# Fitting a nanobody to a bacterial amidase

How can one binder suit a surface that mixes acidic side chains, hydrophobic patches and exposed backbone? Polar groups give up water when buried and need new partners, while nonpolar groups need a close fit. That is the problem posed by this site, made mostly of loops, on the N-acetylmuramoyl-L-alanine amidase of Ornithobacterium rhinotracheale.

Target sequence: MKKVLNVLGIALLLLGMSFSQYDKKIVVIDAGHGGNDHGVVVDSNAEKAISLAIAKKVQNLFKDSEVEIVLLRDEDKFVPLTDRVAKIQKLNPDYVISLHMDSAKDTNRNGSTIYTSKKGKKHEASQALAQKFKNTDYFKDAQLGNANFILLRQVDCPSVIVELGFLTNEADRANLSSENGQAAIAEAIASVIKS

Starting nanobody: QVQLQESGGGLVQAGGSLRLSCAASRSLDDFNNMNWYRQPPGMQRELVATILLGDITNYADSVKGRFTISRDRARNTVYLQMNSLKPEDTGVYYCNAWKKNPEQYASPNYWGQGTQVTVSS

Backbone model:
């Protein structure tokens, strides 16, 4: 009596384990710039360093999860755009989130923008991903934009470029350069990935 | 096509001064950042100073208070005034311009050929 019930329970567990293995979610986080490409720099705050710090925080939030977070770089090194695209294409992830920061001559410009490309191969799915960002408290006021960046046009998966804020703006810079600000951004990105 | 030409390097005694120049083939307002980098002997290239379109400047801690970045828009030239030079300031100094291009993922970085600065003790 007991042995027959245990065989059914083990069989259902094994089927569940096999199904989960085939459905593993893979998300690429692209920390912009790196190495001799600093990006925007204001008051010793470099775009390359902030983007990497946030990318690593996102990855750490999923370290024991069924979601695999792959970073295109995990250190301060230069990765050419063509290599970034090639790594993404070889991996064939569920989607890509690229992290950048902006600058403007008018230092009052502020806030986030989430870019997709109408020329991207998965444009509709990329727009749905961008909308998931706007559903978070952190990115609810972000602008949605269209830009034909090479990464957005050339990858076969859904993709967004997130301009996290303007380093030329004092308030955005204070947030982007702080531990608490970077943690809040990472949590918002993690919320998108979980949704 | 962007061309950057550095000049003003040379041999100088510790405590001395040099002024480096970087002449650009285009308007300086075409770039988001104009930067000075240096490569000490046997070491990696490192950022020294940055000037943005809004004239916001930034300096490496090792040169802060001694070096000043500035620009002359009329001459399309960026300068690095280097005062109180130390032997550890020795290296090849590179001008760099960076522009974010909405049609490209990362705007091209444009580099000069470099100018040697040697600070003797």
């Amino acid at each position: 009596m007991k042995k027959v019930l245990n065989v059914l329970g083990i069989a259902l567990l094994l089927l569940g384990m096999s199904f989960s293995q085939y459905d593993k979610k893979i998300v690429v986080i692209d920390a912009g710039h790196g190495g001799n490409d600093h990006g925007v720099v204001v008051d010793s705050n470099a775009e390359k360093a902030i983007s990497l710090a946030i990318a690593k925080k996102v990855q750490n939030l999923f370290k024991d999860s069924e979601v695999e977070i792959v970073l295109l770089r995990d250190e301060d090194k230069f990765v050419p755009l063509t290599d970034r695209v090639a790594k993404i294409q070889k991996l064939n992830p569920d989607y890509v989130i690229s992290l950048h920061m902006d600058s403007a001559k008018d230092t009052n410009r502020n806030g986030s923008t989430i870019y997709t490309s109408k020329k991207g191969k998965k444009h509709e799915a990329s727009q749905a991903l961008a909308q998931k960002f706007k559903n978070t408290d952190y990115f609810k006021d972000a602008q949605l934009g269209n830009a034909n960046f090479i990464l957005l046009r050339q990858v076969d998966c859904p993709s967004v470029i997130v301009e996290l804020g303007f380093l030329t703006n004092e308030a955005d810079r204070a947030n982007l350069s702080s531990e608490n600000g970077q943690a809040a951004i990472a949590e918002a990105i993690a919320s998108v990935i979980k949704s | 096509q962007v061309q950057l030409q550095e000049s003003g390097g040379g041999l100088v005694q510790a405590g001395g001064s040099l002024r480096l120049s970087c002449a650009a083939s285009r308007s300086l307002d075409d770039f988001n950042n104009m930067n000075w980098y240096r490569q000490p002997p046997g070491m990696q290239r490192e950022l020294v100073a940055t000037i943005l379109l809004g004239d916001i400047t930034n300096y490496a801690d090792s040169v802060k208070g001694r070096f000043t970045i500035s620009r002359d828009r009329a001459r399309n030239t960026v300068y690095l005034q280097m005062n109180s030079l130390k032997p550890e300031d020795t290296g090849v100094y590179y001008c760099n311009a960076w522009k974010k291009n909405p049609e490209q993922y990362a705007s091209p970085n444009y580099w000069g050929q470099g100018t040697q600065v040697t600070v003797s003790s």

All structures and binding effects here are computed, and none has been tested experimentally. Numbering runs sequentially along each chain, without an antibody scheme. Each variant is compared with its parent sequence, the best design so far.

## CDR2 and the target loop around D43

Binder N58 hydrogen-bonds to the backbone of target D43 and S44. Does N to Y at position 58 favour binding or disfavour it?

Result: It strongly disfavours predicted binding, and no reliable pose emerges. A bulky ring probably cannot reproduce the short amide's backbone bonds.

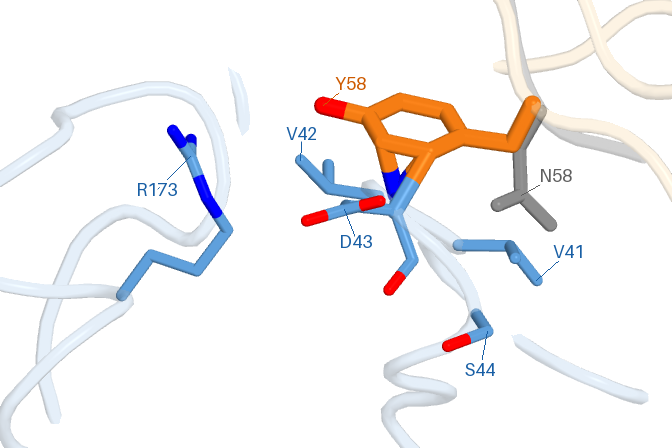
N to Y at position 58 near target D43 and S44, with the old side chain gray, the new one orange and target residues blue. Each close-up shows one of several predicted models, with close polar atoms joined by dashes; the text follows the consensus of the predictions, so the two can differ.

## CDR3 and the region around target F149

Binder Q104 only grazes target I150. Does Q to T at position 104 make the binder less effective?

Result: Yes, far less effective in the prediction. The complex is too uncertain for its contacts to explain why.

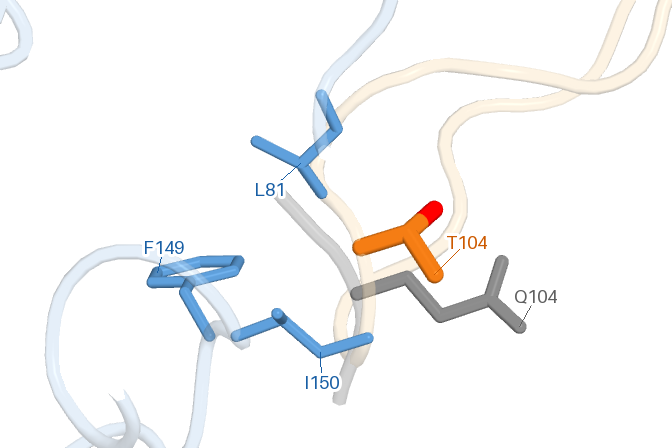
Q to T at position 104 near target L81, F149 and I150.

Binder K100 forms a salt bridge with target E163 and a hydrogen bond to the M101 backbone, while binder P102 brushes target N148 and F149. With K to R at position 100 and P to R at position 102, does the variant bind less well?

Result: Yes, it is predicted to bind much less well, with no dependable pose. Neither substitution can be blamed separately, and the starting sequence remains the parent.

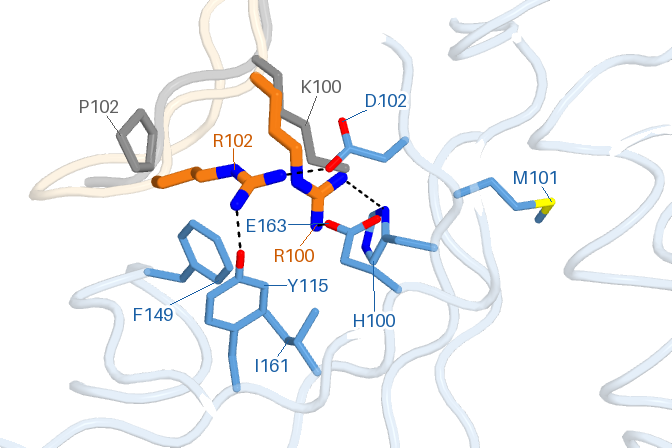
K to R at position 100 and P to R at position 102 near target M101, D102, F149 and E163.

## The target loops around G39 and K105

Binder G54 lightly touches target K105, as binder N109 does target D37. With G to S at position 54 and N to H at position 109, does the variant bind more tightly?

Result: Yes, modelled binding is tighter, and both substitutions are kept. Binder S54 rests against target K105, and binder H109 lies against target D37 and hydrogen-bonds to it. Binder K100 gains a salt bridge to target D102, while binder R45 and W111 leave target N36. Either firmer contact at the edited positions could account for the gain.

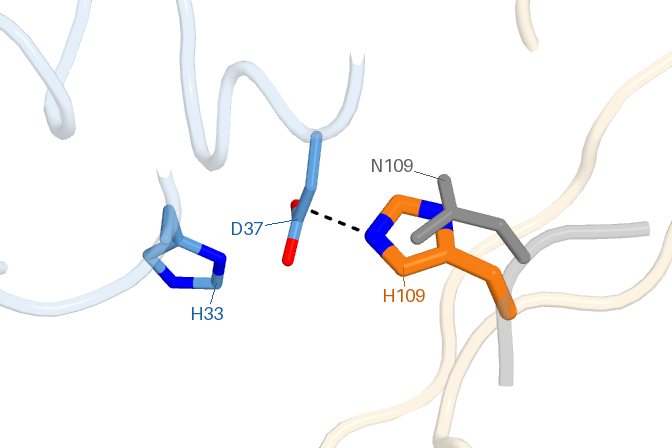
N to H at position 109 near target H33 and D37.

In CDR1, binder N33 hydrogen-bonds to the backbone of target G39. Does N to Q at position 33 favour binding or disfavour it?

Result: It favours predicted binding and is carried forward. Glutamine bonds to the backbone of both target G39 and V41, although binder K100 loses its bridge to target D102. The extra methylene plausibly gives the same amide a better reach.

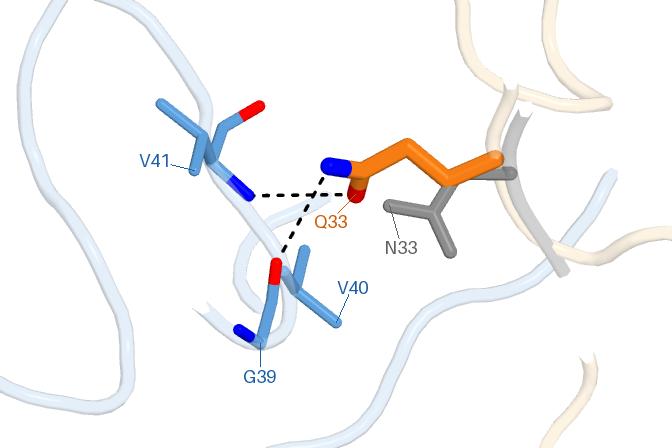
N to Q at position 33 near target G39, V40 and V41.

Binder I56 sits against target V42 and T168. Does I to L at position 56 make the binder less effective?

Result: No, it is predicted to be far more effective, and leucine joins the parent sequence. It keeps the same partners, while binder L52 now meets target V42 and binder N58 loses its bond to target D43. Moving the side chain's branch point outward may let the neighbouring hydrophobic groups nest better.

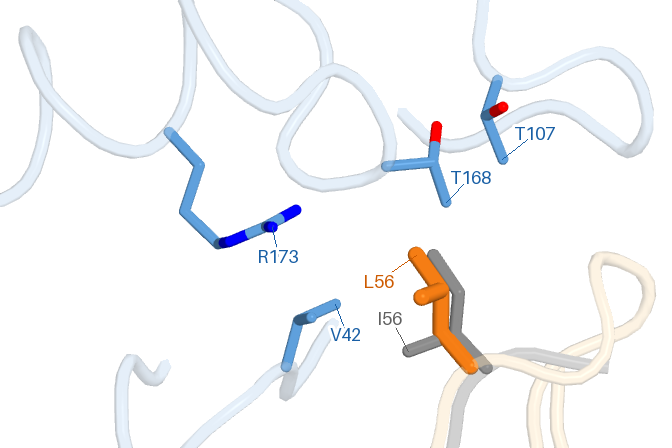
I to L at position 56 near target V42 and T168.

## Polar contacts of CDR1 and CDR3

Binder Q33 bonds to the target backbone at G39 and V41, and binder E103 touches and hydrogen-bonds to target N148. With Q to F at position 33 and E to F at position 103, does the variant bind less well?

Result: Yes, far less well by prediction, and it cannot be placed with confidence. Phenylalanine's side chain cannot replace those hydrogen bonds, so either change may be responsible.

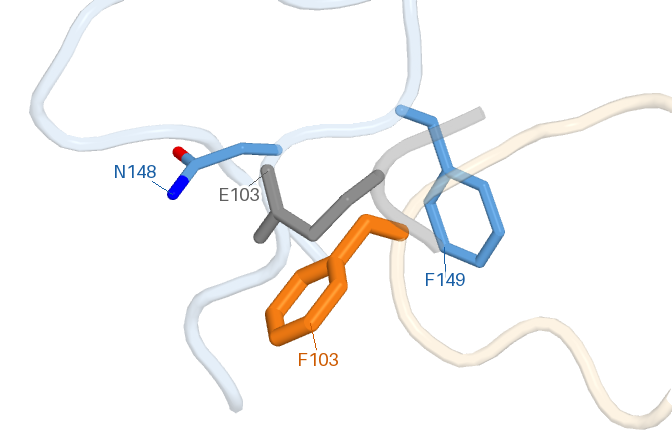
E to F at position 103, laid onto the parent's pose near target N148 and F149.

Binder K100 still engages target E163 and the M101 backbone. With only K to R at position 100, does the variant bind more tightly?

Result: No, modelled binding is about as tight, so the parent keeps lysine. Arginine preserves both contacts and adds a salt bridge to target E47, while binder T57 gains a backbone bond with target D43. The cost of stripping water from these groups may offset the added bonds.

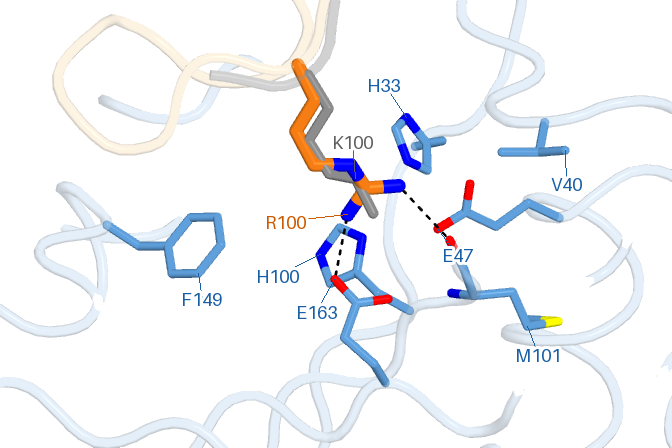
K to R at position 100 near target E47, M101 and E163.

## CDR2 against target V42 and T168

Binder L56 lies against target V42 and T168, and binder T57 skims target V42 and D43. Do L to F at position 56 and T to V at position 57 favour binding or disfavour it?

Result: Together they strongly disfavour computed binding. Phenylalanine keeps leucine's partners, and valine makes no lasting contact. Binder Y105 gains contacts with target I150 and R153, but binder Y37, L47 and L52 lose their packing against target H38, V41 and V42, respectively. The pair may shift the binder away from that loop.

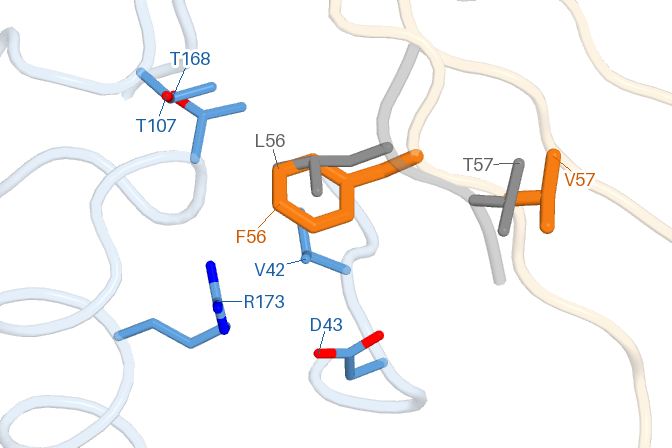
L to F at position 56 and T to V at position 57 near target V42, D43 and T168.

The parent therefore still has L56 against target V42 and T168. Does L to Y at position 56 make the binder less effective?

Result: Yes, its predicted binding is far weaker. Tyrosine merely grazes target R173, and binder L52 loses target V42, although binder N58 regains its bond to target D43. An aromatic ring seems to fit this patch poorly.

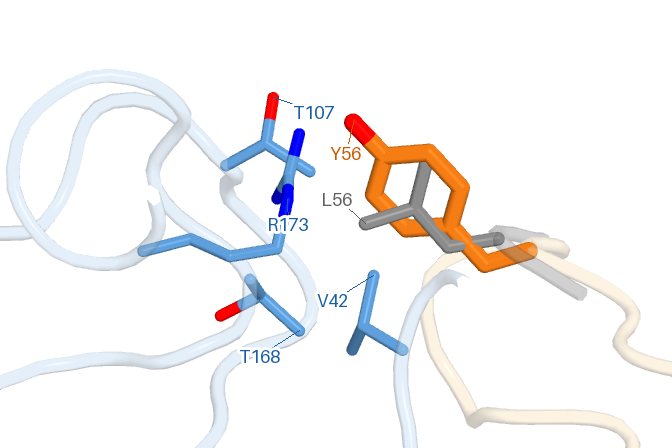
L to Y at position 56 near target V42, T168 and R173.

## CDR3 around target E163, and CDR2 at target V42

Binder K100 holds target E163 and the M101 backbone, while binder Q104 scarcely reaches target I150. With both K to R at position 100 and Q to T at position 104, does the variant bind less well?

Result: No, it is predicted to bind better and becomes the parent. Arginine bridges target E47 and E163 and hydrogen-bonds to target H33 and the M101 backbone. Threonine nestles against target I150, and their backbones hydrogen-bond. Binder T57 and Y105 gain bonds to target D43 and E163, respectively, while binder P102 loses a backbone bond to target F149.

Arginine alone is neutral in the same parent, so threonine appears to help here, despite harming the starting sequence. It may depend on the arginine, the intervening substitutions or both.

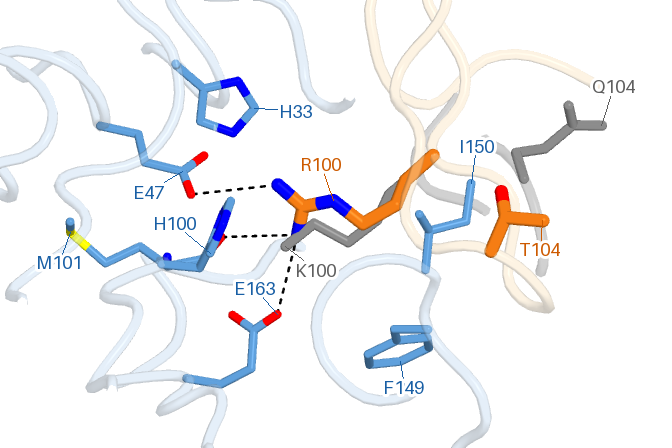
K to R at position 100 and Q to T at position 104 near target H33, E47, I150 and E163.

Binder L52 leans on target V42. With L to F at position 52, does the variant bind more tightly?

Result: No, it is expected to bind far less tightly, and its pose is uncertain. The ring may be too large for the patch shared with binder L56.

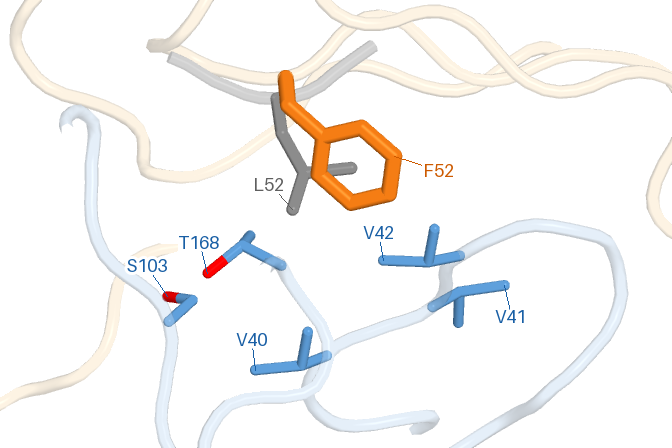
L to F at position 52 near target V40, V42 and T168.

Binder P102 has only a faint contact with target F149, and binder P108 has no consistent target partner. Do P to R at position 102 and P to L at position 108 favour binding or disfavour it?

Result: They favour modelled binding, and both are kept. Binder R102 forms salt bridges with target D102 and E163 and a hydrogen bond with target Y115. Binder R100 gives up target E163, and binder S107 gains a bond to target D37. Charge pairing is a plausible cause, though binder L108, still without a partner, could help by reshaping CDR3. Arginines at binder positions 100 and 102 fare badly in the starting sequence, so context seems to matter again.

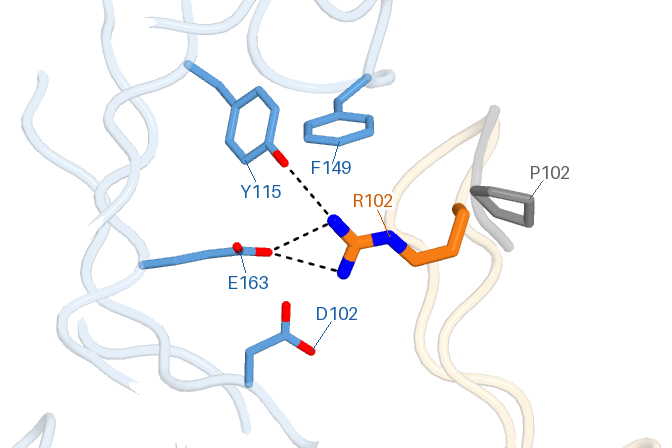
P to R at position 102 near target D102, Y115 and E163.

## Contacts near target G39, I150 and K105

Binder Q33 now bonds only to the backbone of target G39, and binder T104 keeps its packing and backbone bond with target I150. Do Q to Y at position 33 and T to L at position 104 make the binder less effective?

Result: Yes, predicted binding falls sharply, with no trustworthy pose. Either larger side chain might disrupt a close approach to the target backbone.

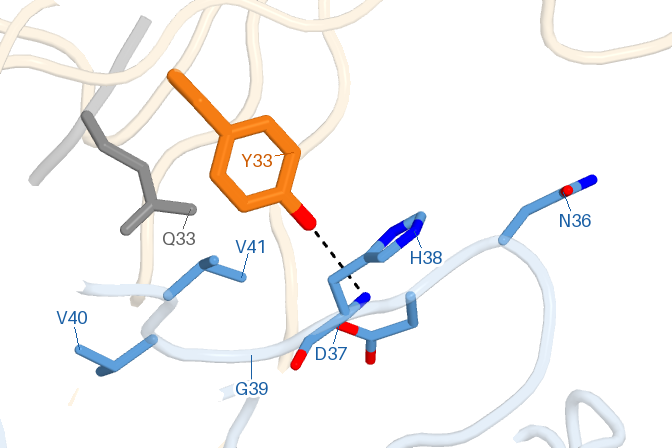
Q to Y at position 33 near target G39, V40 and V41.

Binder T50 just reaches target V41, and binder S54 rests against target K105. With T to V at position 50 and S to H at position 54, does the variant bind less well?

Result: Yes, less well in the model, so neither is kept. Valine settles against target V41, and histidine contacts target T107 and T168 instead of K105. Binder L56 loses target T168, and binder T57 and K64 lose their bonds to target D43 and S44. Histidine may crowd the leucine, but its effect is not isolated.

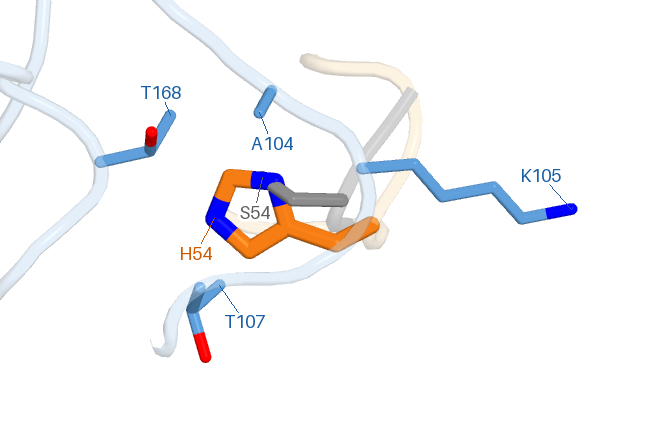
S to H at position 54 near target K105, T107 and T168.

## The whole interface

The best design carries Q33, S54, L56, R100, R102, T104, L108 and H109, and is predicted to bind far better than the start, in a confidently modelled pose.

Its sequence: QVQLQESGGGLVQAGGSLRLSCAASRSLDDFNQMNWYRQPPGMQRELVATILLSDLTNYADSVKGRFTISRDRARNTVYLQMNSLKPEDTGVYYCNAWKRNRETYASLHYWGQGTQVTVSS

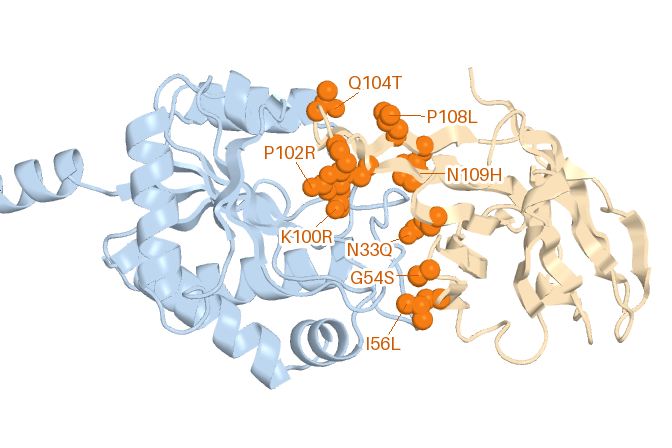
The final complex, with the target pale blue, the binder pale orange and side chains that differ from the start as orange spheres.

The predictions favour amides facing the target's exposed backbone, at binder positions 33 and 58, and leucines at 52 and 56 against target V42. Framework residues Y37 and L47 of the binder cover target H38, and a small serine at binder position 54 suits the approach to target K105.

In CDR3, they favour arginines at 100 and 102 facing target E47, D102 and E163, threonine at 104 beside target I150, and histidine at 109 beside target D37. Binder Y105 adds packing around target F149. These CDR3 substitutions all enter through paired changes, so their predicted benefits may not transfer singly or to another parent.

Above all, the predictions argue against aromatic rings at binder positions 52, 56 and 58, and possibly 33, where rings appear only alongside other substitutions. Along the target loop from G39 to S44, they favour small adjustments of reach and branching over added bulk.